Mutations in a minibinder against a Listeria InlB B-repeat-containing protein

The starting design was a 63-residue minibinder that laid its third and fourth strands along strands of its target, an InlB B-repeat-containing protein from Listeria monocytogenes. All structures and effects on binding described here were computed, and none was measured.

Target sequence: RKGAFLSLTMDAMGGEFEDAEEQKVQNKVSGEYWEEIVPVKEDYYFDGWYLDQNFTNKFDFSLPAAVSTTIYAKWVENYTVIIPASISLNEATELKVEGINRGSKALSVGLNRTAMSVSESNKLTLSNTADTTVQCLAPLSWDGSETNPKNAILTLAPGSEITEGDAVMAIEAPENIQAGKYTGNLVFSINYE

Starting design: MEKEGVKLTVYYDEDGNPTMKKLTGKDPNAIEITTTMTVDADTDDPTANLTPEQLEALLKALQ

Modelled complex:
Amino acid sequence: RKGAFLSLTMDAMGGEFEDAEEQKVQNKVSGEYWEEIVPVKEDYYFDGWYLDQNFTNKFDFSLPAAVSTTIYAKWVENYTVIIPASISLNEATELKVEGINRGSKALSVGLNRTAMSVSESNKLTLSNTADTTVQCLAPLSWDGSETNPKNAILTLAPGSEITEGDAVMAIEAPENIQAGKYTGNLVFSINYE
Amino acid sequence: MEKEGVKLTVYYDEDGNPTMKKLTGKDPNAIEITTTMTVDADTDDPTANLTPEQLEALLKALQ
Repeated sequence: RKGAFLSLTMDAMGGEFEDAEEQKVQNKVSGEYWEEIVPVKEDYYFDGWYLDQNFTNKFDFSLPAAVSTTIYAKWVENYTVIIPASISLNEATELKVEGINRGSKALSVGLNRTAMSVSESNKLTLSNTADTTVQCLAPLSWDGSETNPKNAILTLAPGSEITEGDAVMAIEAPENIQAGKYTGNLVFSINYE
Repeated sequence: MEKEGVKLTVYYDEDGNPTMKKLTGKDPNAIEITTTMTVDADTDDPTANLTPEQLEALLKALQ
């Protein structure tokens, strides 16, 4: 007449769900489908739900509910990089890059100069939003080289972190500017090798 | 952004302007992140682009 009532216990393994709980329980009728709900854990990457705490049996949400069980979130050691989303250059400023490397590989953050409009004299091109042929130049203090494979503002060995002020690039205000609004982009490459 | 092995979070101020980007990952296949640079050059003021040294010299000359 009805399928069995089943429960799925989702153990966030030190992470938290939306309601700040570290555990969530779903209740379904046999043959229904479990909902994949993803918890968060600051500075960790969620790497799936598993049937075991040794993370050898990945849970498959595409299968219908058939048994009550507990699943365990896998968190991996990771890196974190924090950079400004935008910067005003109406005056000289500093761009700060922050990082935490809890992983087992080296972390580097550098400029991807081939994806940028940057000169060999290390000046970033910004374009007038109303007329892209009108441009200005913003000098960068860090002079990474296209041939330098690191080309890095920040390099962290495993288990390191950089606090405020350790990975800073100064950027000068453009000079001799025609009136108007200008935009340009810095492009960073993050490598974990 | 959603790319396998990474999570990108963008933070905003009270006016809805993006402020910071936080990337968390484990296997960063050469992940790229951008920072937008802006300049508002607002006038034909002849002193608008003067360096501090040039401005000081101008102000001194006015005495």

The binder's third strand made backbone hydrogen bonds along the target from Tyr79 to Ala85. Its fourth ran beside the target's Gly180 to Ile190 and also paired with Ala85 to Leu89. Each variant was compared with the working design, the best found up to that point. Mutations always refer to the binder.

1. Together, Thr19Ser, Lys21Arg and Glu32Lys were predicted to weaken binding. Positions 19 and 21 kept their backbone bonds to the target's Ala85 and Ile83, whereas Lys32 touched the target's Asn112 without the glutamate's hydrogen bond. That loss may have contributed, but no mutation was tested alone.

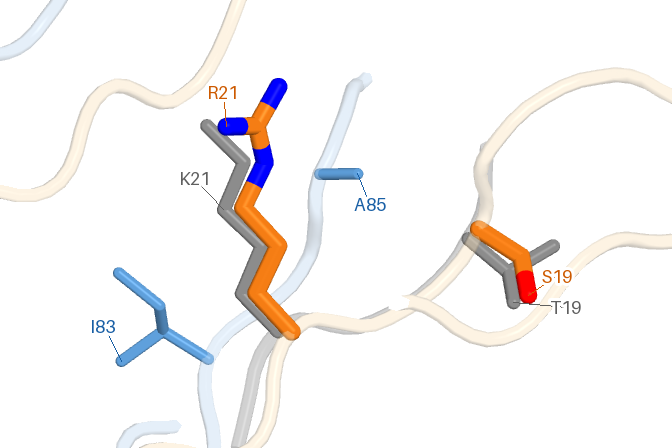
Lys21Arg and Thr19Ser beside the target's Ile83 and Ala85, with old side chains gray, new ones orange and target residues blue. Each close-up shows one of several predicted models, with close polar atoms joined by dashes; the description keeps to bonds found in a majority of the models.

2. Gly25Ala left the modelled interaction essentially unchanged and was not kept. The alanine rested against the target's Tyr79 and added a backbone bond to Asn78. The binder's Leu23 lost contact with that same tyrosine, however, so gains and losses may have cancelled.

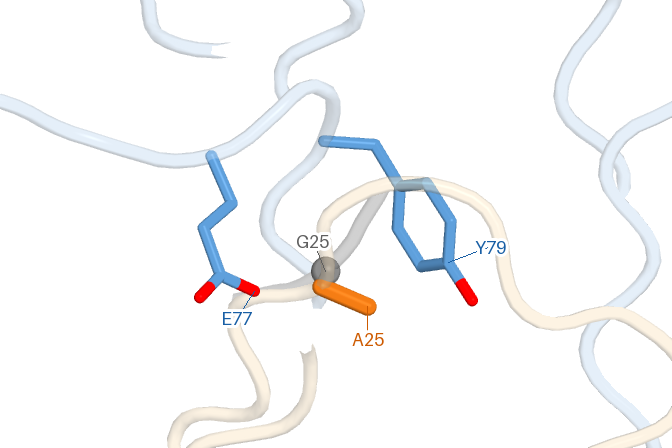
Gly25Ala with the target's Glu77 and Tyr79.

3. With Met20Val, Lys22Val and Thr36Tyr, the modelled interaction became much weaker, and the binder could not be placed reliably. Met20 had covered the target's Ile83 and Pro84, Lys22 had formed a salt bridge with its Asp43, and Thr36 had hydrogen-bonded to its Asn185. Which replacement mattered most was unresolved.

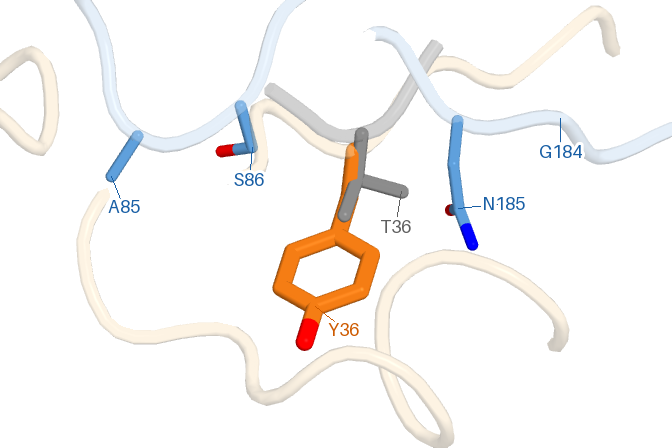
Thr36Tyr with the target's Ala85, Ser86, Gly184 and Asn185.

4. Leu23Phe was predicted to weaken binding. Like leucine, phenylalanine touched the target's Tyr79 and Ile190 and kept the backbone bond to Val81. The contacts offered no explanation, although a rigid ring may fit this site less well than an aliphatic chain.

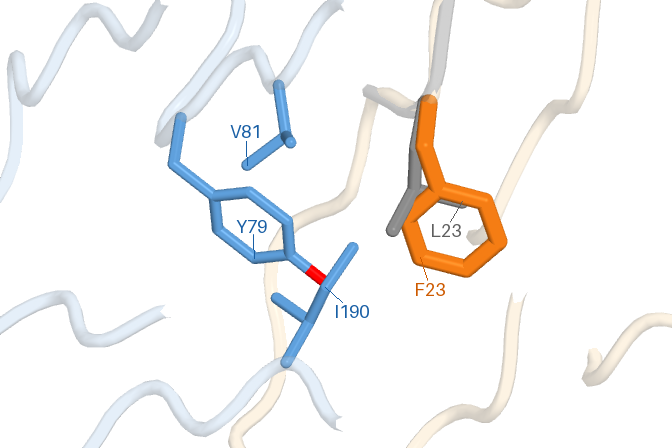
Leu23Phe with the target's Tyr79, Val81 and Ile190.

5. Thr35Leu made the modelled interaction far weaker, leaving no dependable arrangement of the complex. The threonine had hydrogen-bonded to the backbone of the target's Pro84 while nestling against Ser86, Ile87 and Leu95. Leucine is larger and has no hydroxyl, so it probably suited neither the space nor the backbone partner.

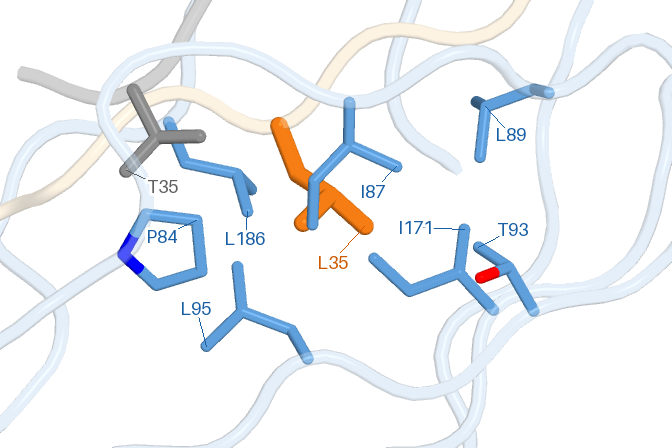
Thr35Leu, overlaid on the earlier design's pose, near the target's Pro84, Ile87, Leu95 and Leu186.

6. A large predicted loss of binding followed Thr19Asn, and the binder's position became uncertain. Thr19 had bonded to the target's Ala85 through its backbone alone, as serine had in variant 1. Asparagine favors strands less than either, which might have disturbed the pairing.

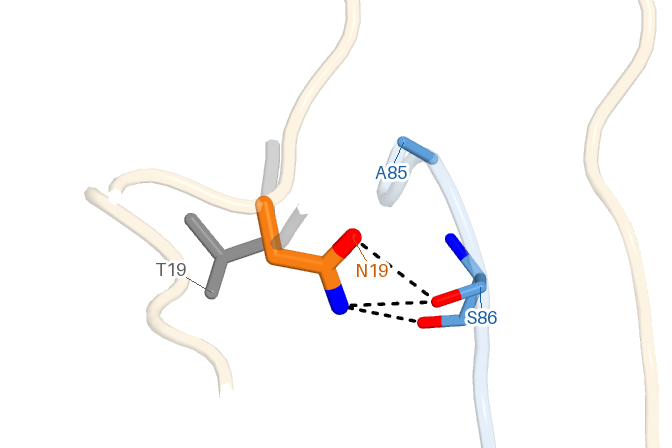
Thr19Asn beside the target's Ala85 and Ser86.

7. Lys21Tyr was predicted to strengthen binding and gave the new working design. Tyrosine retained the backbone bond to the target's Ile83 and the contact with Ala85, while the binder's Thr35 lost touch with the target's Leu95. No new partner explained the gain, but an aromatic ring may cover this small nonpolar patch better and support the strand.

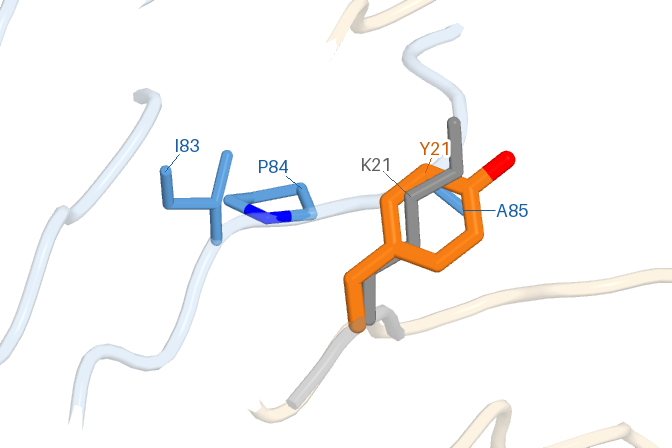
Lys21Tyr with the target's Ile83, Pro84 and Ala85.

8. Combining Lys7His, Gly25Tyr and Met37Trp was predicted to weaken binding greatly, and no trustworthy pose emerged. Lys7 had only grazed the target's Tyr44, but Gly25 had paired with its Asn78 and Tyr79, and Met37 had occupied a hydrophobic pocket including its Ile87, Leu89 and Leu186. Either large aromatic replacement could have caused crowding.

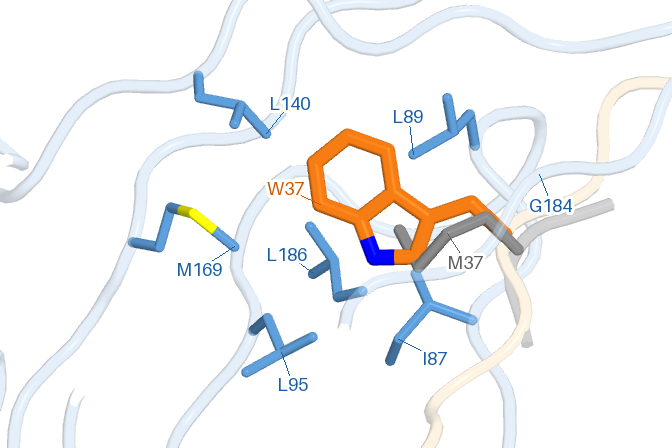
Met37Trp among the target's Ile87, Leu89, Leu95 and Leu186.

9. The modelled interaction also became far weaker with Thr35Lys, for which no convincing complex was found. Lysine removed the hydroxyl that bonded to the target's Pro84 backbone and brought a long, charged chain to a largely nonpolar site. Taken with Thr35Leu, this suggested a need for a small hydrogen-bonding side chain.

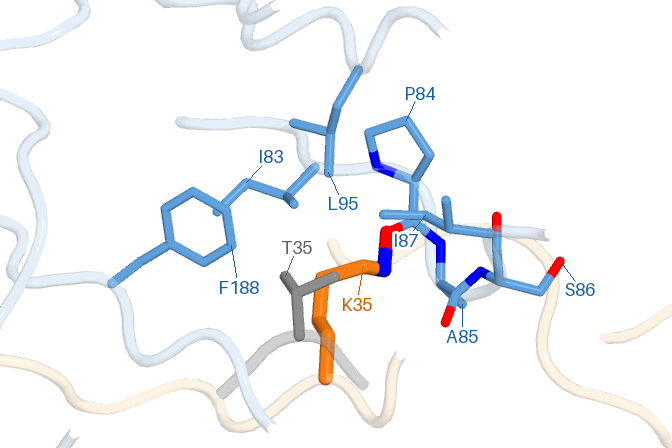
Thr35Lys with the target's Ile83 through Ile87, Leu95 and Phe188.

10. Lys7Arg, Met20Trp and Met37Ile jointly weakened the modelled interaction. Arg7, like lysine, only brushed the target's Tyr44. Trp20 exchanged the target's Ile83 for Ile82, and Ile37 stayed in the pocket, reaching the target's Leu126 but leaving Ile171. This variant could not separate their effects.

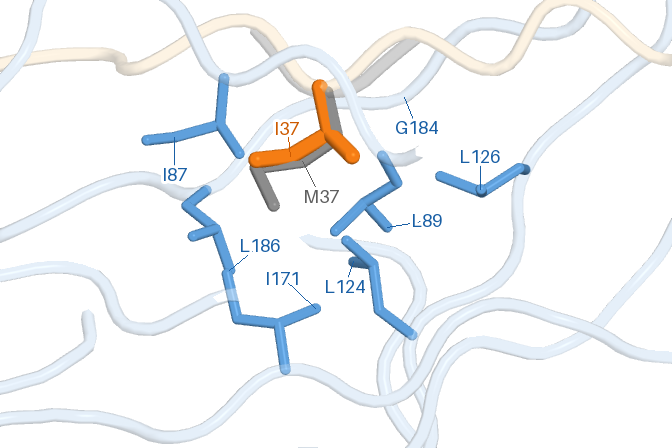
Met37Ile among the target's Ile87, Leu89, Leu124, Leu126, Ile171 and Leu186.

11. The set Gly25Ala, Lys26Leu and Ile33Val was predicted to weaken binding. Ala25 again met the target's Tyr79, while Leu26 touched its Val76 in place of Asp43. The shorter Val33 kept the target's Ile83 but lost Ile190, as did the binder's Leu23. Removing a positive charge near the aspartate was one possible cost.

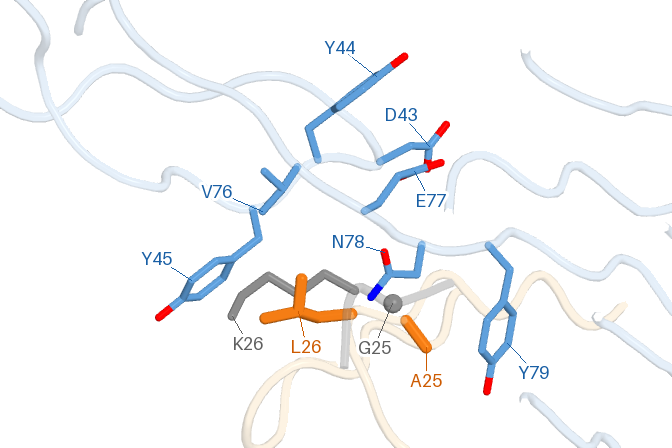
Lys26Leu and Gly25Ala with the target's Asp43 to Tyr45 and Val76 to Tyr79.

12. With Pro28Glu, Met37Ile and Leu55Tyr, the modelled interaction grew stronger, and all three were carried forward. Glu28 kept proline's contact with the target's Lys105, now offering an opposite charge, while helix position 55 still had no lasting target contact. Ile37 sat as in variant 10, suggesting that the pocket tolerated it, though the source of the gain was not isolated.

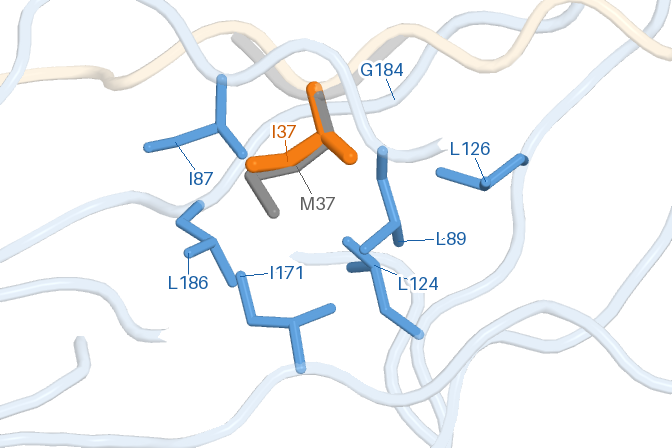
Met37Ile with the target's Ile87, Leu89, Leu124, Leu126, Ile171 and Leu186.

13. Leu50Val was predicted to weaken binding. This loop position went from no persistent target contact to a glancing one with the target's Asn176. The interface did not account for the result, which may have reflected a change within the binder itself.

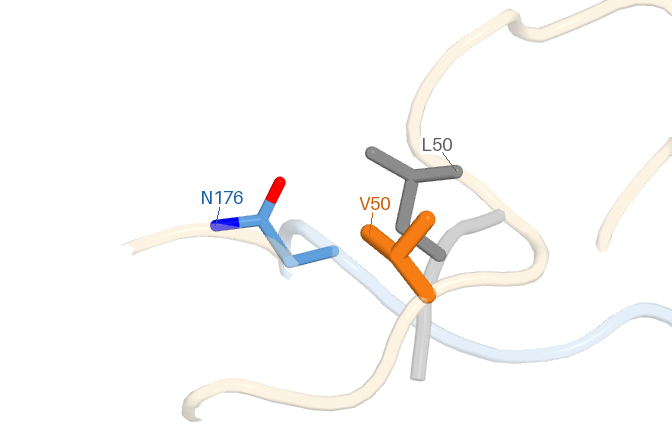
Leu50Val near the target's Asn176, with the old binder overlaid on the new pose.

14. Gly25Ala, Lys26Arg and Ile33Val strengthened the modelled interaction and entered the working design. Ala25 touched the target's Tyr79, and Val33 gave up its Ile190, much as in variant 11. Whereas Lys26 had lain against the target's Tyr45 and Val76, Arg26 reached Asp43, Tyr44 and Glu77 and made a backbone bond to Asn78. The contrast with leucine suggested that this acidic patch suited arginine, although the working design had also changed between the two variants.

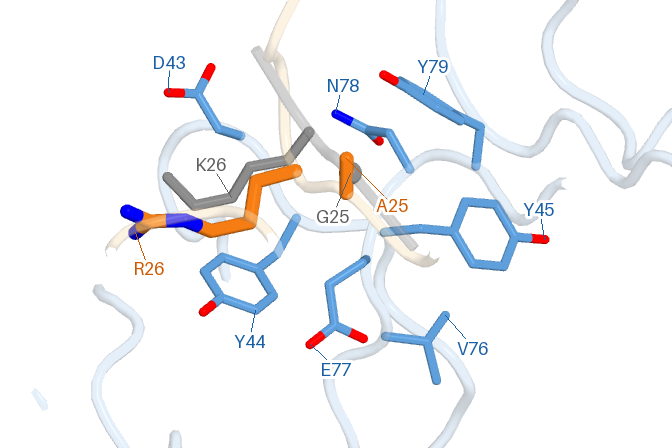
Lys26Arg and Gly25Ala with the target's Asp43 to Tyr45 and Val76 to Tyr79.

15. Predicted binding weakened with Asp27Gly, Val39Thr and Asp40Glu. Glycine removed a like-charge approach to the target's Asp43, but also a salt bridge to its Lys105, and binder residues 28 to 30 lost hydrogen bonds to the target. Thr39 exchanged the target's Pro174 for Tyr182, and Glu40 added contact with its Lys181. A looser loop or a polar group beside the target's Leu89 could have been responsible.

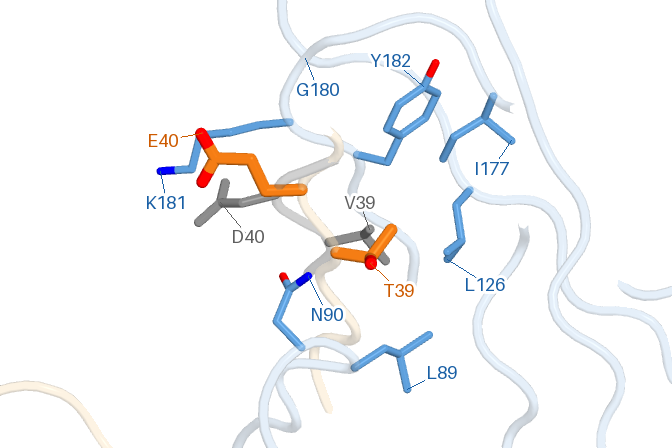
Val39Thr and Asp40Glu near the target's Leu89, Asn90, Lys181 and Tyr182.

16. Leu23Ile had no appreciable effect on predicted binding and was not adopted. Isoleucine preserved the backbone bond to the target's Val81 and the contact with Ile190, consistent with a site that accepted either aliphatic isomer. The binder's Asp40 lost its bond to the target's Asn90 without evident cost.

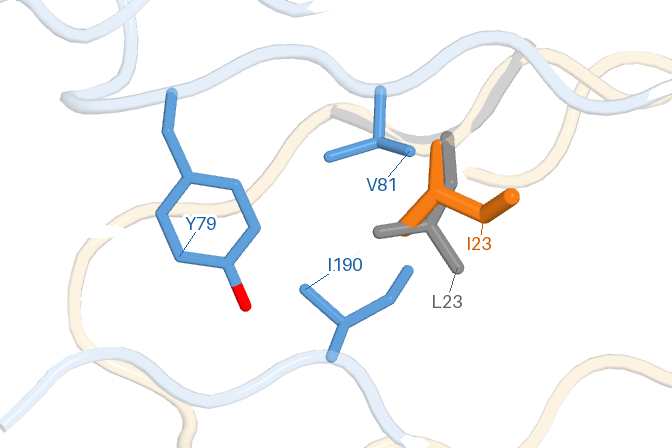
Leu23Ile with the target's Tyr79, Val81 and Ile190.

17. After Glu32Lys, Val39Ile and Thr43Lys, the modelled interaction was about as strong as before, and the working design stood. Lys32 again lacked the hydrogen bond to the target's Asn112, while Ile39 kept its Leu89 and traded Pro174 for Ala173 and Tyr182. Binder position 43 lost a faint contact with the target's Ala179. The changes may have been individually minor or mutually offsetting.

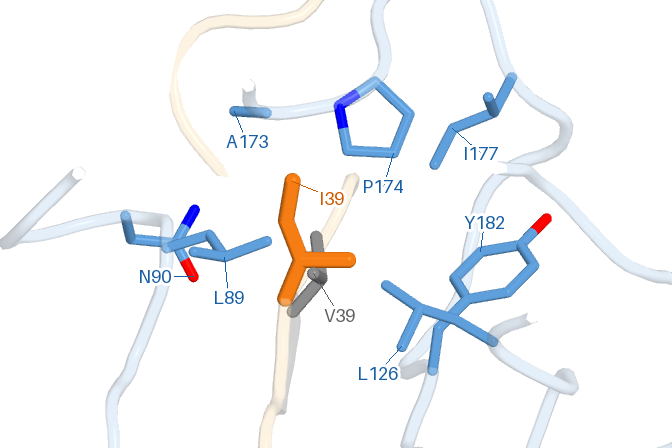
Val39Ile near the target's Leu89, Ala173, Pro174 and Tyr182.

The best design overall was variant 14, carrying Lys21Tyr, Gly25Ala, Lys26Arg, Pro28Glu, Ile33Val, Met37Ile and Leu55Tyr. Its interface was modelled with confidence, and it was predicted to bind far more strongly than the starting design.

Final design: MEKEGVKLTVYYDEDGNPTMYKLTARDENAIEVTTTITVDADTDDPTANLTPEQYEALLKALQ

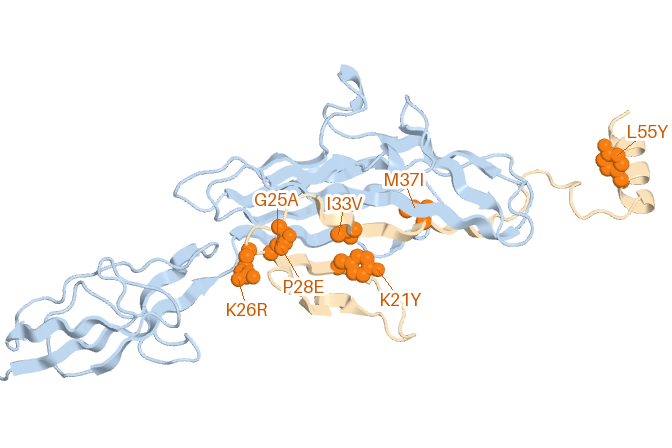
The final complex, with the target pale blue, the binder pale orange and side chains that differ from the start as orange spheres.

For this target, the predictions favored unbroken backbone pairing through binder residues 19 to 25 and 30 to 41. They favored threonine at 35, where a hydroxyl met the target's Pro84 backbone, threonine over asparagine at 19, and tyrosine over lysine at 21. Nonpolar sites were best served by moderate side chains: leucine or isoleucine at 23, methionine or isoleucine at 37, and probably valine or isoleucine at 39. Evidence from combined mutations supported a small residue at 25, arginine at 26 toward the target's acidic patch, and acidic residues at 27 and 28 near its Lys105.

The clearest changes to avoid, by prediction, were leucine or lysine at 35, asparagine at 19, phenylalanine at 23 and valine at 50. Large aromatic residues at 20, 25, 36 and 37 appeared only in combinations predicted to bind more weakly, so they remained suspect without being individually implicated.